Biochemist: The target is a bacterial GntR family transcriptional regulator, with this sequence: MHSGLNLAKADPRPIYLQIIEQVRQRIALGDWPAGFGLPSIRELSAELRVSVITVKRAYFELEREGVIVTRHGIGSVVAEVPDLQDRLFEAQLQPLLETLADLAVRHQLPIEALRARLAEAIRRAEDCS

The starting minibinder is: SLKDEITAGAVEMAKQGYSIDQILNFIYQSAKSLSAEEAIELLGMVVKALQELAKESGGKIRELAEELAAMLDFFRKTDIEEYEEDQNQ

Co-folded model of the target and the binder:
């Protein structure tokens, strides 16, 4: 099974947080719809070459947040709640906006210059898609 | 033992007011090489120790113990998931 998850060596965060973020991203982007079956913990551990405990911690945190539902003896699926995808998208966006705003304020970047740079970044992202 | 040392460390962090995320990070970093069975045993040891501490402390320690007990329950039920996944190949 191929999950599509990729652990980046340059990412300084603990591996379990990287797994959580990528699962949230798959759901936020619609790749993993409500009810979608996640990889088993053993399969993902083998695919990513990380400990079973690392994957268990990631899945525990996802269940605690209401992102997945793990059923005894069956496995984990994306939670079937009406606004999960939109909620996860907003949760990813908000801290990025806060970081961007903080940098802009500290560097005294006018809002119009920020808008122009964002528009350019979006064009680049669209060209690379 | 390593599990005893990790348990004592987690209890000390709880006494000092560390968050559940900080305590989980400590446990995870200390237990990286443990098998799933060993991790379940360790988590059980920590939960039991925090439940004893909660009898003397306040609701904060009890809340930590309850959240870690939920993690223990999750670890136990996902062992059964691993067997069922092998049958579904």
């Amino acid at each position: 099974m191929h999950s599509g998850l990729n652990l980046a060596k340059a990412d300084p965060r603990p591996i379990y947080l990287q797994i959580i973020e990528q699962v949230r991203q798959r759901i936020a982007l619609g790749d993993w719809p409500a009810g979608f079956g996640l990889p088993s913990i053993r399969e993902l551990s083998a695919e990513l070459r990380v400990s079973v405990i690392t994957v268990k911690r990631a899945y525990f945190e996802l269940e605690r947040e209401g992102v997945i539902v793990t059923r005894h003896g069956i496995g984990s699926v994306v939670a079937e709640v009406p606004d999960l995808q939109d909620r996860l998208f907003e949760a990813q966006l908000q801290p990025l906006l806060e970081t961007l705003a903080d940098l802009a304020v500290r560097h005294q970047l006018p809002i119009e210059a920020l808008r122009a740079r964002l528009a350019e970044a979006i064009r680049r992202a669209e060209d690379c898609s | 033992s390593l599990k005893d040392e990790i348990t004592a460390g987690a209890v000390e962090m709880a006494k000092q007011g560390y968050s559940i995320d900080q305590i989980l990070n400590f446990i995870y970093q200390s237990a990286k090489s443990l098998s799933a069975e060993e991790a379940i045993e360790l988590l059980g040891m920590v939960v039991k120790a925090l439940q004893e501490l909660a009898k003397e402390s306040g609701g904060k320690i009890r809340e930590l113990a309850e959240e870690l007990a939920a993690m223990l329950d999750f670890f136990r039920k996902t062992d059964i998931e691993e067997y069922e996944e092998d049958q579904n190949q």

Structural biologist: Every structure and binding effect here is computed, not measured.

Biochemist: Is the binder improved by Leu24Trp/Lys77Gln? Its Leu24 grazes target Arg57, while its Lys77 forms a salt bridge with target Glu63 and rests on Thr70 and His72.

Structural biologist: It appears so; predicted binding improves, and this becomes the baseline. Trp24 lies against target Ile53 and Arg57, while Gln77 only brushes His72. The added nonpolar contact may outweigh the lost salt bridge, though this step cannot separate the two substitutions.

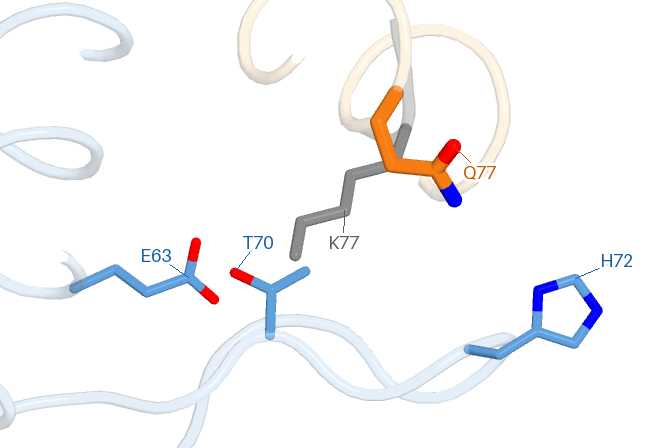
Lys77Gln near target Glu63, Thr70 and His72, with the old side chain gray, the new one orange and target residues blue. In every panel, a dashed line is a polar contact in that particular model; the text follows the consensus of the predictions, so the two can differ.

Biochemist: Is binding lower or higher after Trp24Val/Glu81Met? Trp24 has those contacts, and binder Glu81 skims target Thr70, His72 and Gly73.

Structural biologist: Higher, the predictions say, so both are carried forward. Val24 hardly reaches target Ile53, so a large ring there is dispensable. Met81 settles against target Thr70 and His72, and binder Glu84 gains a hydrogen bond to His72. A flexible, nonpolar chain probably suits this strand and loop better than a carboxylate.

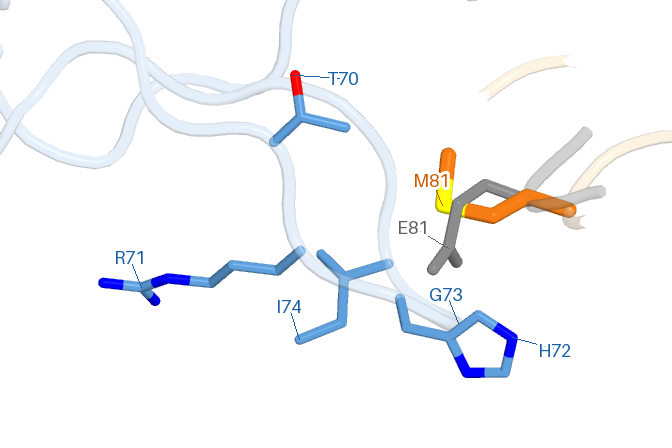
Glu81Met beside target Thr70, Arg71, His72 and Gly73.

Biochemist: Phe75Asp/Glu82Arg: keep or toss? Binder Phe75 lies on target Lys56 and Arg57, and Glu82 pairs with target Arg42.

Structural biologist: Toss; predicted binding is far worse, and no reliable complex emerges. Aspartate probably cannot replace a ring covering the hydrocarbon stems of those basic residues, and Arg82 would bring positive charge up to target Arg42.

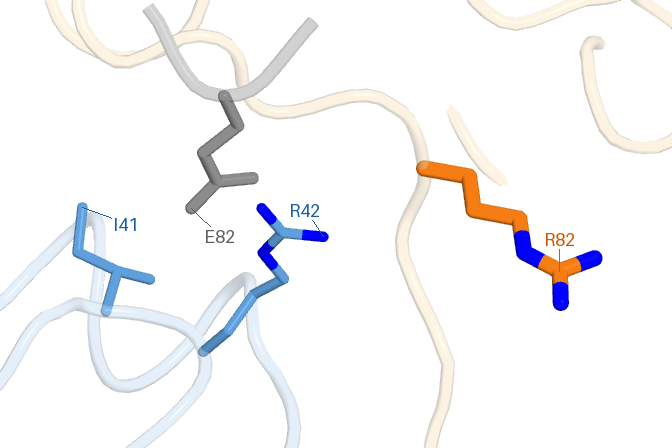
Glu82Arg overlaid on the baseline pose, near target Ile41 and Arg42.

Biochemist: Does Ile20Leu/Val24Ala/Glu82Asp/Glu84Lys gain or lose affinity? Binder Ile20 and Val24 graze target Arg57 and Ile53 respectively, Glu82 pairs with Arg42, and Glu84 hydrogen-bonds to His72.

Structural biologist: Neither; predicted affinity is about the same, and the baseline stays. Leu20 leans on target Arg57, Ala24 loses contact, and Lys84 gives up the hydrogen bond. Asp82 keeps the salt bridge, suggesting that either acid can serve there.

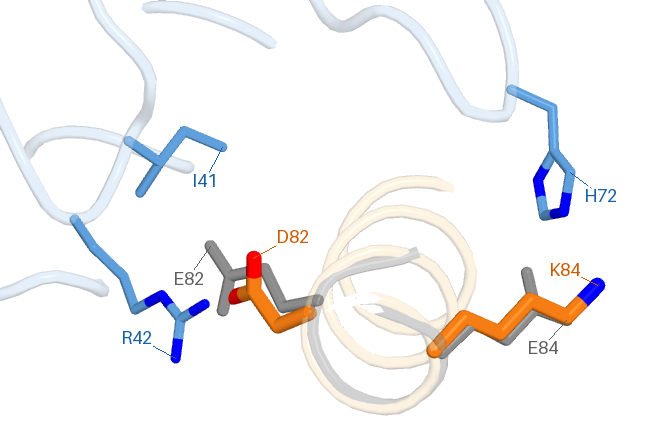
Glu82Asp and Glu84Lys with target Ile41, Arg42 and His72.

Biochemist: Would Gln77Lys/Thr78Met be a gain or a loss? Binder Gln77 has no stable contact, and Thr78 sits against target Ile41.

Structural biologist: A large predicted loss. Lys77 recovers its salt bridge to target Glu63 and Met78 still meets Ile41, so the contacts don't explain it. Methionine may be too long for a spot that fits threonine.

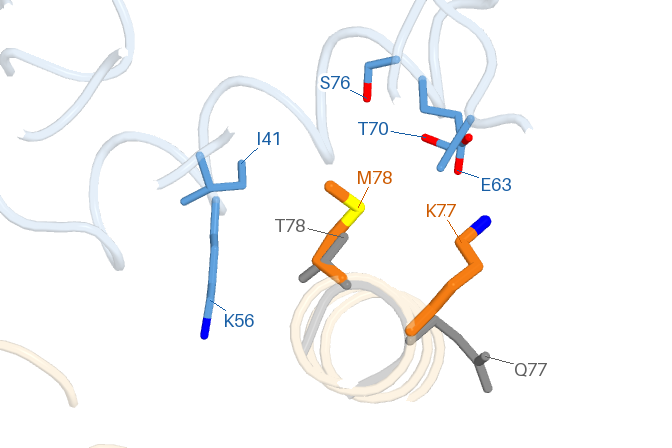
Thr78Met and Gln77Lys among target Ile41, Lys56, Glu63, Thr70 and Ser76.

Biochemist: Suppose we introduce Ala14Ile/Ala39Leu/Gln77Lys/Asp79Glu. Of these binder residues, only Asp79 has a steady contact, a salt bridge to target Lys56. What happens to binding?

Structural biologist: Predicted binding increases, giving a new baseline. Glu79 keeps the bridge, binder Thr78 gains a hydrogen bond to Lys56, and binder Glu82 moves its bridge from target Arg42 to Lys56. Ile14, Leu39 and Lys77 make no lasting target contact. The fuller polar network around Lys56 may help, but no single substitution can be credited. With Lys77 tolerated here, Met78 looks the likelier problem in the previous step.

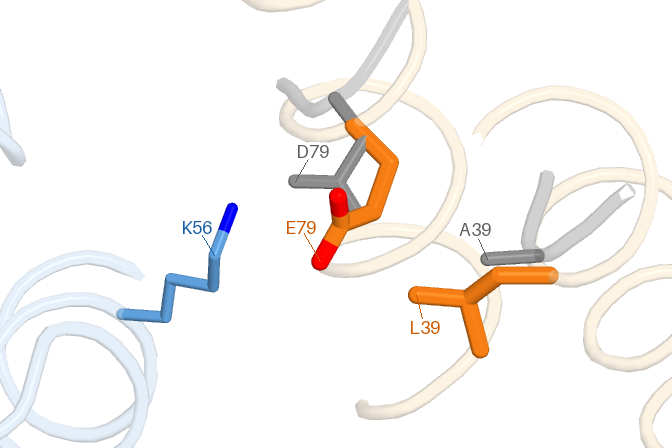
Asp79Glu and Ala39Leu, shown with target Lys56.

Biochemist: Is the binder improved by Met71Leu/Glu84Ser? Its Met71 covers target Arg57 and Phe60, and Glu84 hydrogen-bonds to target His72.

Structural biologist: It appears not; predicted binding worsens sharply. Leu71 touches the same residues, Ser84 loses the hydrogen bond, and binder Glu85 loses a salt bridge to target Arg42. Losing that hydrogen bond seemed harmless with Lys84, so branched leucine may simply fit less well than flexible methionine.

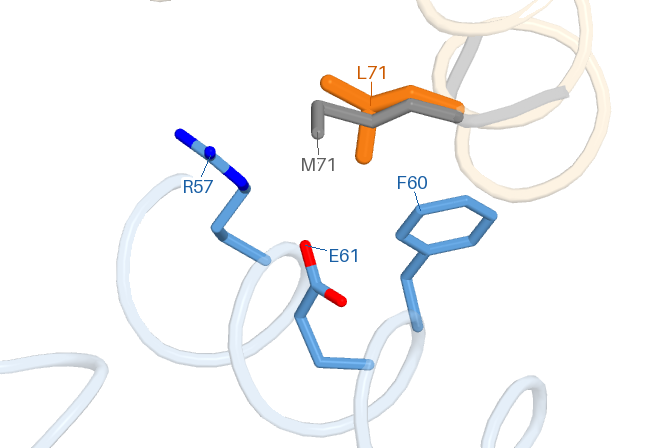
Met71Leu against target Arg57, Phe60 and Glu61.

Biochemist: Is binding lower or higher after Val24Met/Met71Asp/Glu82Asn/Asp86Glu? Binder Val24 brushes target Ile53, Met71 covers Arg57 and Phe60, Glu82 pairs with Lys56, and Asp86 with Arg42.

Structural biologist: Far lower in the predictions, with no trustworthy placement of the binder. Asp71 would press a charge against target Phe60, and neutral Asn82 cannot form a salt bridge. Either could be responsible.

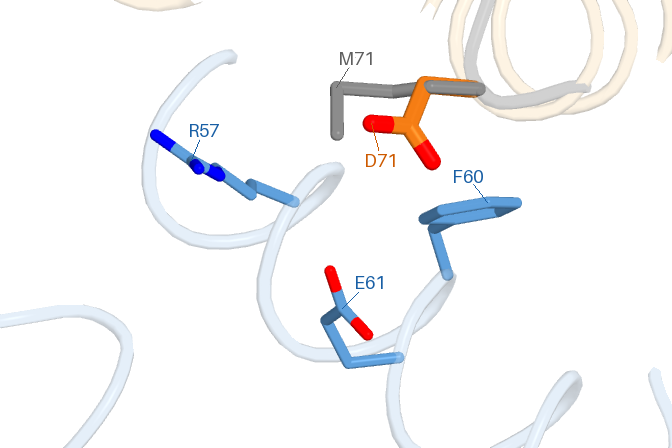
Met71Asp overlaid on the baseline pose, near target Arg57, Phe60 and Glu61.

Biochemist: Tyr28Lys/Glu79Asp: keep or toss? Binder Tyr28 rests on target Ile53, and Glu79 pairs with target Lys56.

Structural biologist: Toss; modelled binding falls steeply. Both contacts survive, but target Lys56 loses its bonds to binder Thr78 and Glu82. The shorter acid may unsettle that network, and lysine is probably a poor substitute for a ring against nonpolar Ile53.

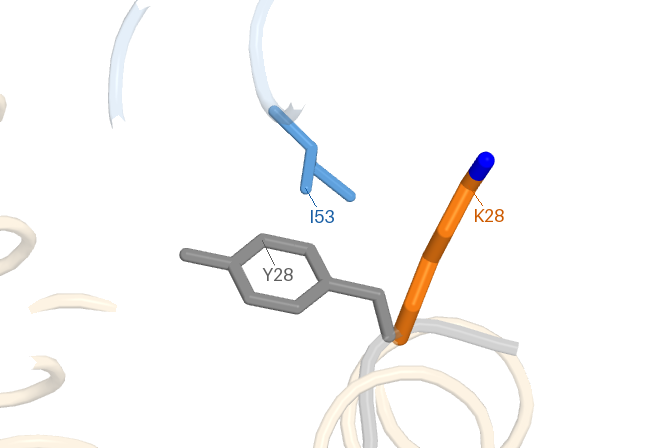
Tyr28Lys beside target Ile53.

Biochemist: Does Asp21Ser/Met81Leu/Glu82Ser/Asp86Tyr gain or lose affinity? Binder Asp21, Glu82 and Asp86 pair with target Arg57, Lys56 and Arg42 respectively, and Met81 lies on Thr70 and His72.

Structural biologist: It loses a great deal of predicted affinity. Ser21 keeps a hydrogen bond to target Arg57, Leu81 holds only His72, Ser82 grazes Arg42, and Tyr86 makes no steady contact. Stripping acids from a binder facing such a basic surface is the likely cause.

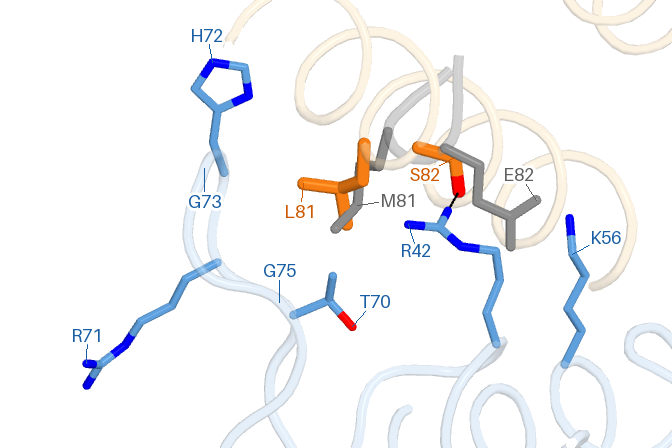
Met81Leu and Glu82Ser with target Arg42, Lys56, Thr70 and His72.

Biochemist: Would Tyr28Val/Ala70Ile be a gain or a loss? Binder Tyr28 touches target Ile53, and binder Ala70 touches target Phe60.

Structural biologist: A predicted loss. Both new residues keep those partners, but binder Glu82 and Glu85 lose their salt bridges. Valine may cover Ile53 less fully, or the bulkier isoleucine may nudge the binder's fourth helix.

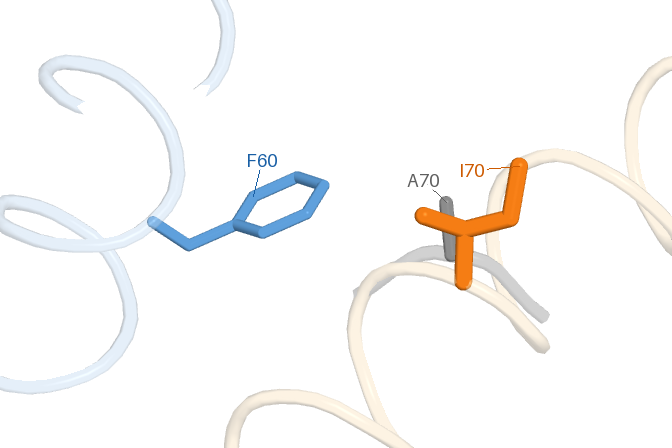
Ala70Ile against target Phe60.

Biochemist: What happens to binding with Phe74Leu/Phe75Tyr? Binder Phe74 nestles against target Tyr59, Phe60 and Glu63, and Phe75 against Lys56 and Arg57.

Structural biologist: Predicted binding decreases greatly, and the binder docks differently. Leu74 now meets target Arg57 and Phe60, while Tyr75 moves to Ile53. The paired phenylalanines probably fix the helix's position, so shrinking one and adding a hydroxyl to the other may dislodge it.

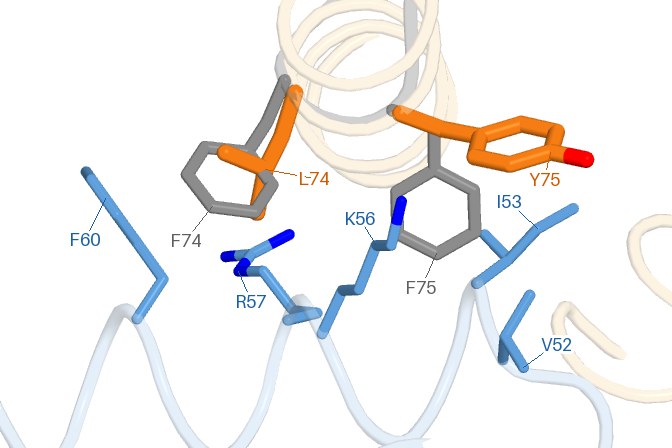
Phe74Leu and Phe75Tyr near target Ile53, Lys56, Arg57 and Phe60, with the old binder overlaid on the new pose.

Biochemist: Is the binder improved by Val24Ile/Met71Lys/Phe74Val/Glu82Asp? Its Val24 skims target Ile53, Met71 and Phe74 share Phe60, and Glu82 contacts Arg42 and Lys56.

Structural biologist: It appears not; predicted binding is much worse, with no dependable docking. Lys71 would put positive charge beside target Arg57, and Val74 would leave the aromatic patch largely uncovered. Those are likelier causes than the two conservative substitutions.

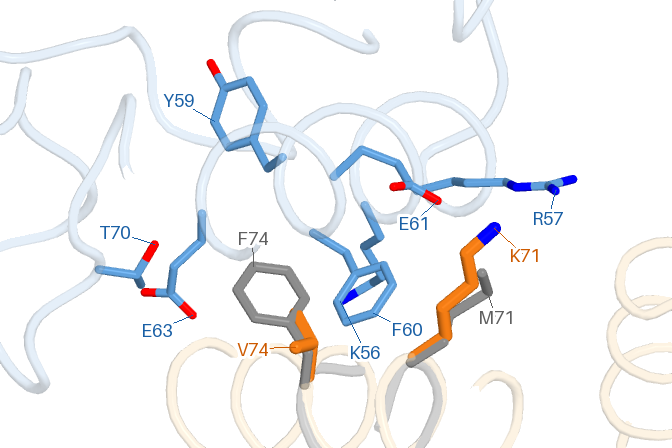
Phe74Val and Met71Lys overlaid on the baseline pose, near target Arg57, Tyr59, Phe60 and Glu63.

Biochemist: Is binding lower or higher after Thr78Tyr/Glu79Gln? Binder Thr78 touches target Ile41 and hydrogen-bonds to Lys56, which also pairs with binder Glu79.

Structural biologist: Lower, as modelled. Tyr78 reaches target Ile41 and Thr70 and hydrogen-bonds to Ser76. However, Gln79 offers Lys56 only a hydrogen bond, and binder Glu82 loses its bridge too. The new contacts apparently don't repay the weakened network around that lysine.

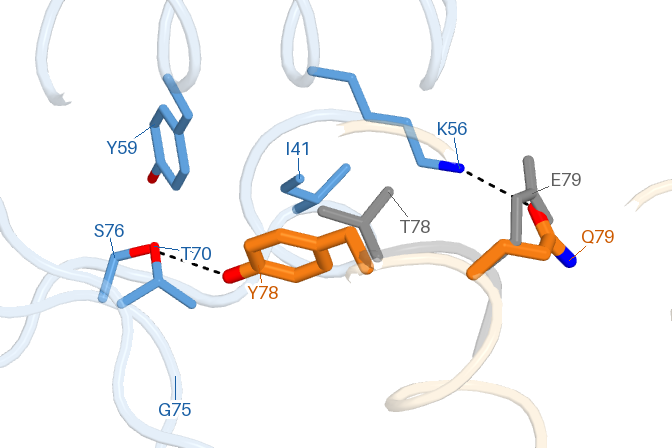
Thr78Tyr and Glu79Gln among target Ile41, Lys56, Thr70 and Ser76.

Biochemist: Asp21Gln/Glu82Tyr: keep or toss? Binder Asp21 pairs with target Arg57, while Glu82 pairs with Lys56 and leans on Arg42.

Structural biologist: Toss; computed binding is far poorer. Gln21 hydrogen-bonds to target Arg57, and Tyr82 lies on Ile41 and Arg42, hydrogen-bonding to the latter's backbone. Again, neutral contacts seem unable to replace charge pairs.

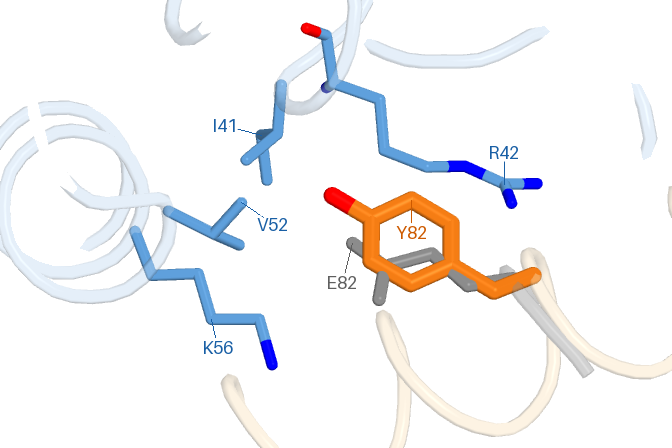
Glu82Tyr beside target Ile41, Arg42 and Lys56.

Biochemist: Does Asp21Glu/Phe75Ala gain or lose affinity? Binder Asp21 pairs with target Arg57, and Phe75 spans Lys56 and Arg57.

Structural biologist: It loses predicted affinity. Glu21 preserves the salt bridge, but Ala75 scarcely reaches target Lys56. The missing ring is the probable cause, despite new contacts from binder Val24, Met71 and Phe74.

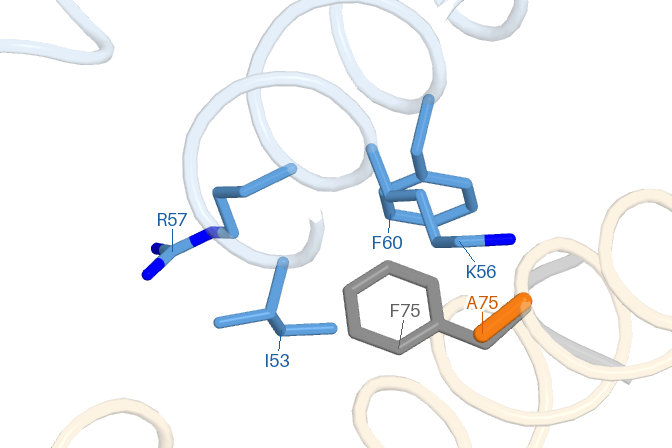
Phe75Ala near target Ile53, Lys56, Arg57 and Phe60.

Biochemist: Would Glu67Gln/Phe74Pro/Glu79Phe/Glu84Asn be a gain or a loss? Binder Glu67 pairs with target Arg64 but sits near Glu61. Phe74 contacts Tyr59, Phe60 and Glu63, Glu79 pairs with Lys56, and Glu84 hydrogen-bonds to His72.

Structural biologist: A heavy predicted loss, with no credible bound structure. Proline removes the ring and probably distorts the binder's main contact helix, while the acids facing target Arg64 and Lys56 disappear.

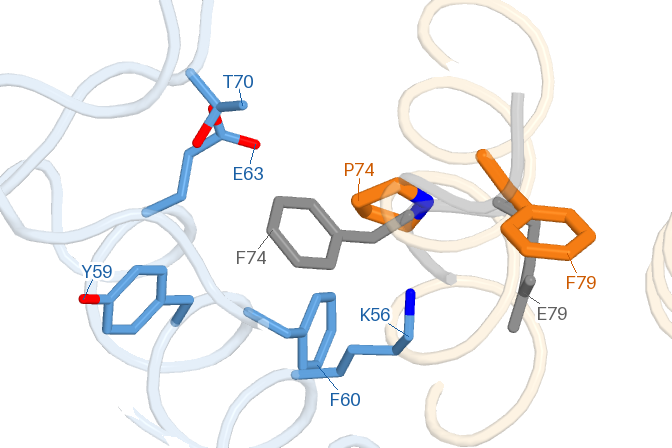
Phe74Pro and Glu79Phe overlaid on the baseline pose, near target Lys56, Tyr59, Phe60 and Glu63.

Biochemist: Which design comes out best overall?

Structural biologist: The baseline from the sixth step, which has a confidently modelled interface and is predicted to bind far better than the start. Its net substitutions are Ala14Ile/Leu24Val/Ala39Leu/Asp79Glu/Glu81Met, giving: SLKDEITAGAVEMIKQGYSIDQIVNFIYQSAKSLSAEELIELLGMVVKALQELAKESGGKIRELAEELAAMLDFFRKTEIMEYEEDQNQ

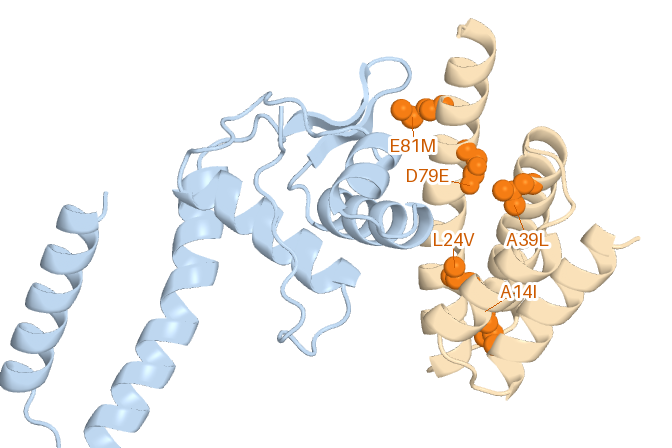
The final complex, with the target pale blue, the binder pale orange and side chains that differ from the start as orange spheres.

Biochemist: So what does this target want from a binder?

Structural biologist: The predictions favor a nonpolar center bordered by acids, mostly on the binder's fourth helix. Small Ala70, flexible Met71 and aromatic Phe74 and Phe75 cover the target surface from Lys56 to Glu63, especially Phe60. Binder Met81 suits target Thr70 and His72, and Tyr28, from the second helix, suits Ile53.

Around these, they favor compact Thr78 with Glu79 and Glu82 at target Lys56, Asp21 at Arg57, Glu67 at Arg64, and Glu85 and Asp86 at Arg42. Binder positions 24, 77 and 84 look more forgiving.

They argue against charge or proline in the nonpolar center, smaller residues at 74 or 75, bulk at 78, and neutralizing the acids that face the target's basic residues. Since every step combines substitutions, each of these preferences remains an inference.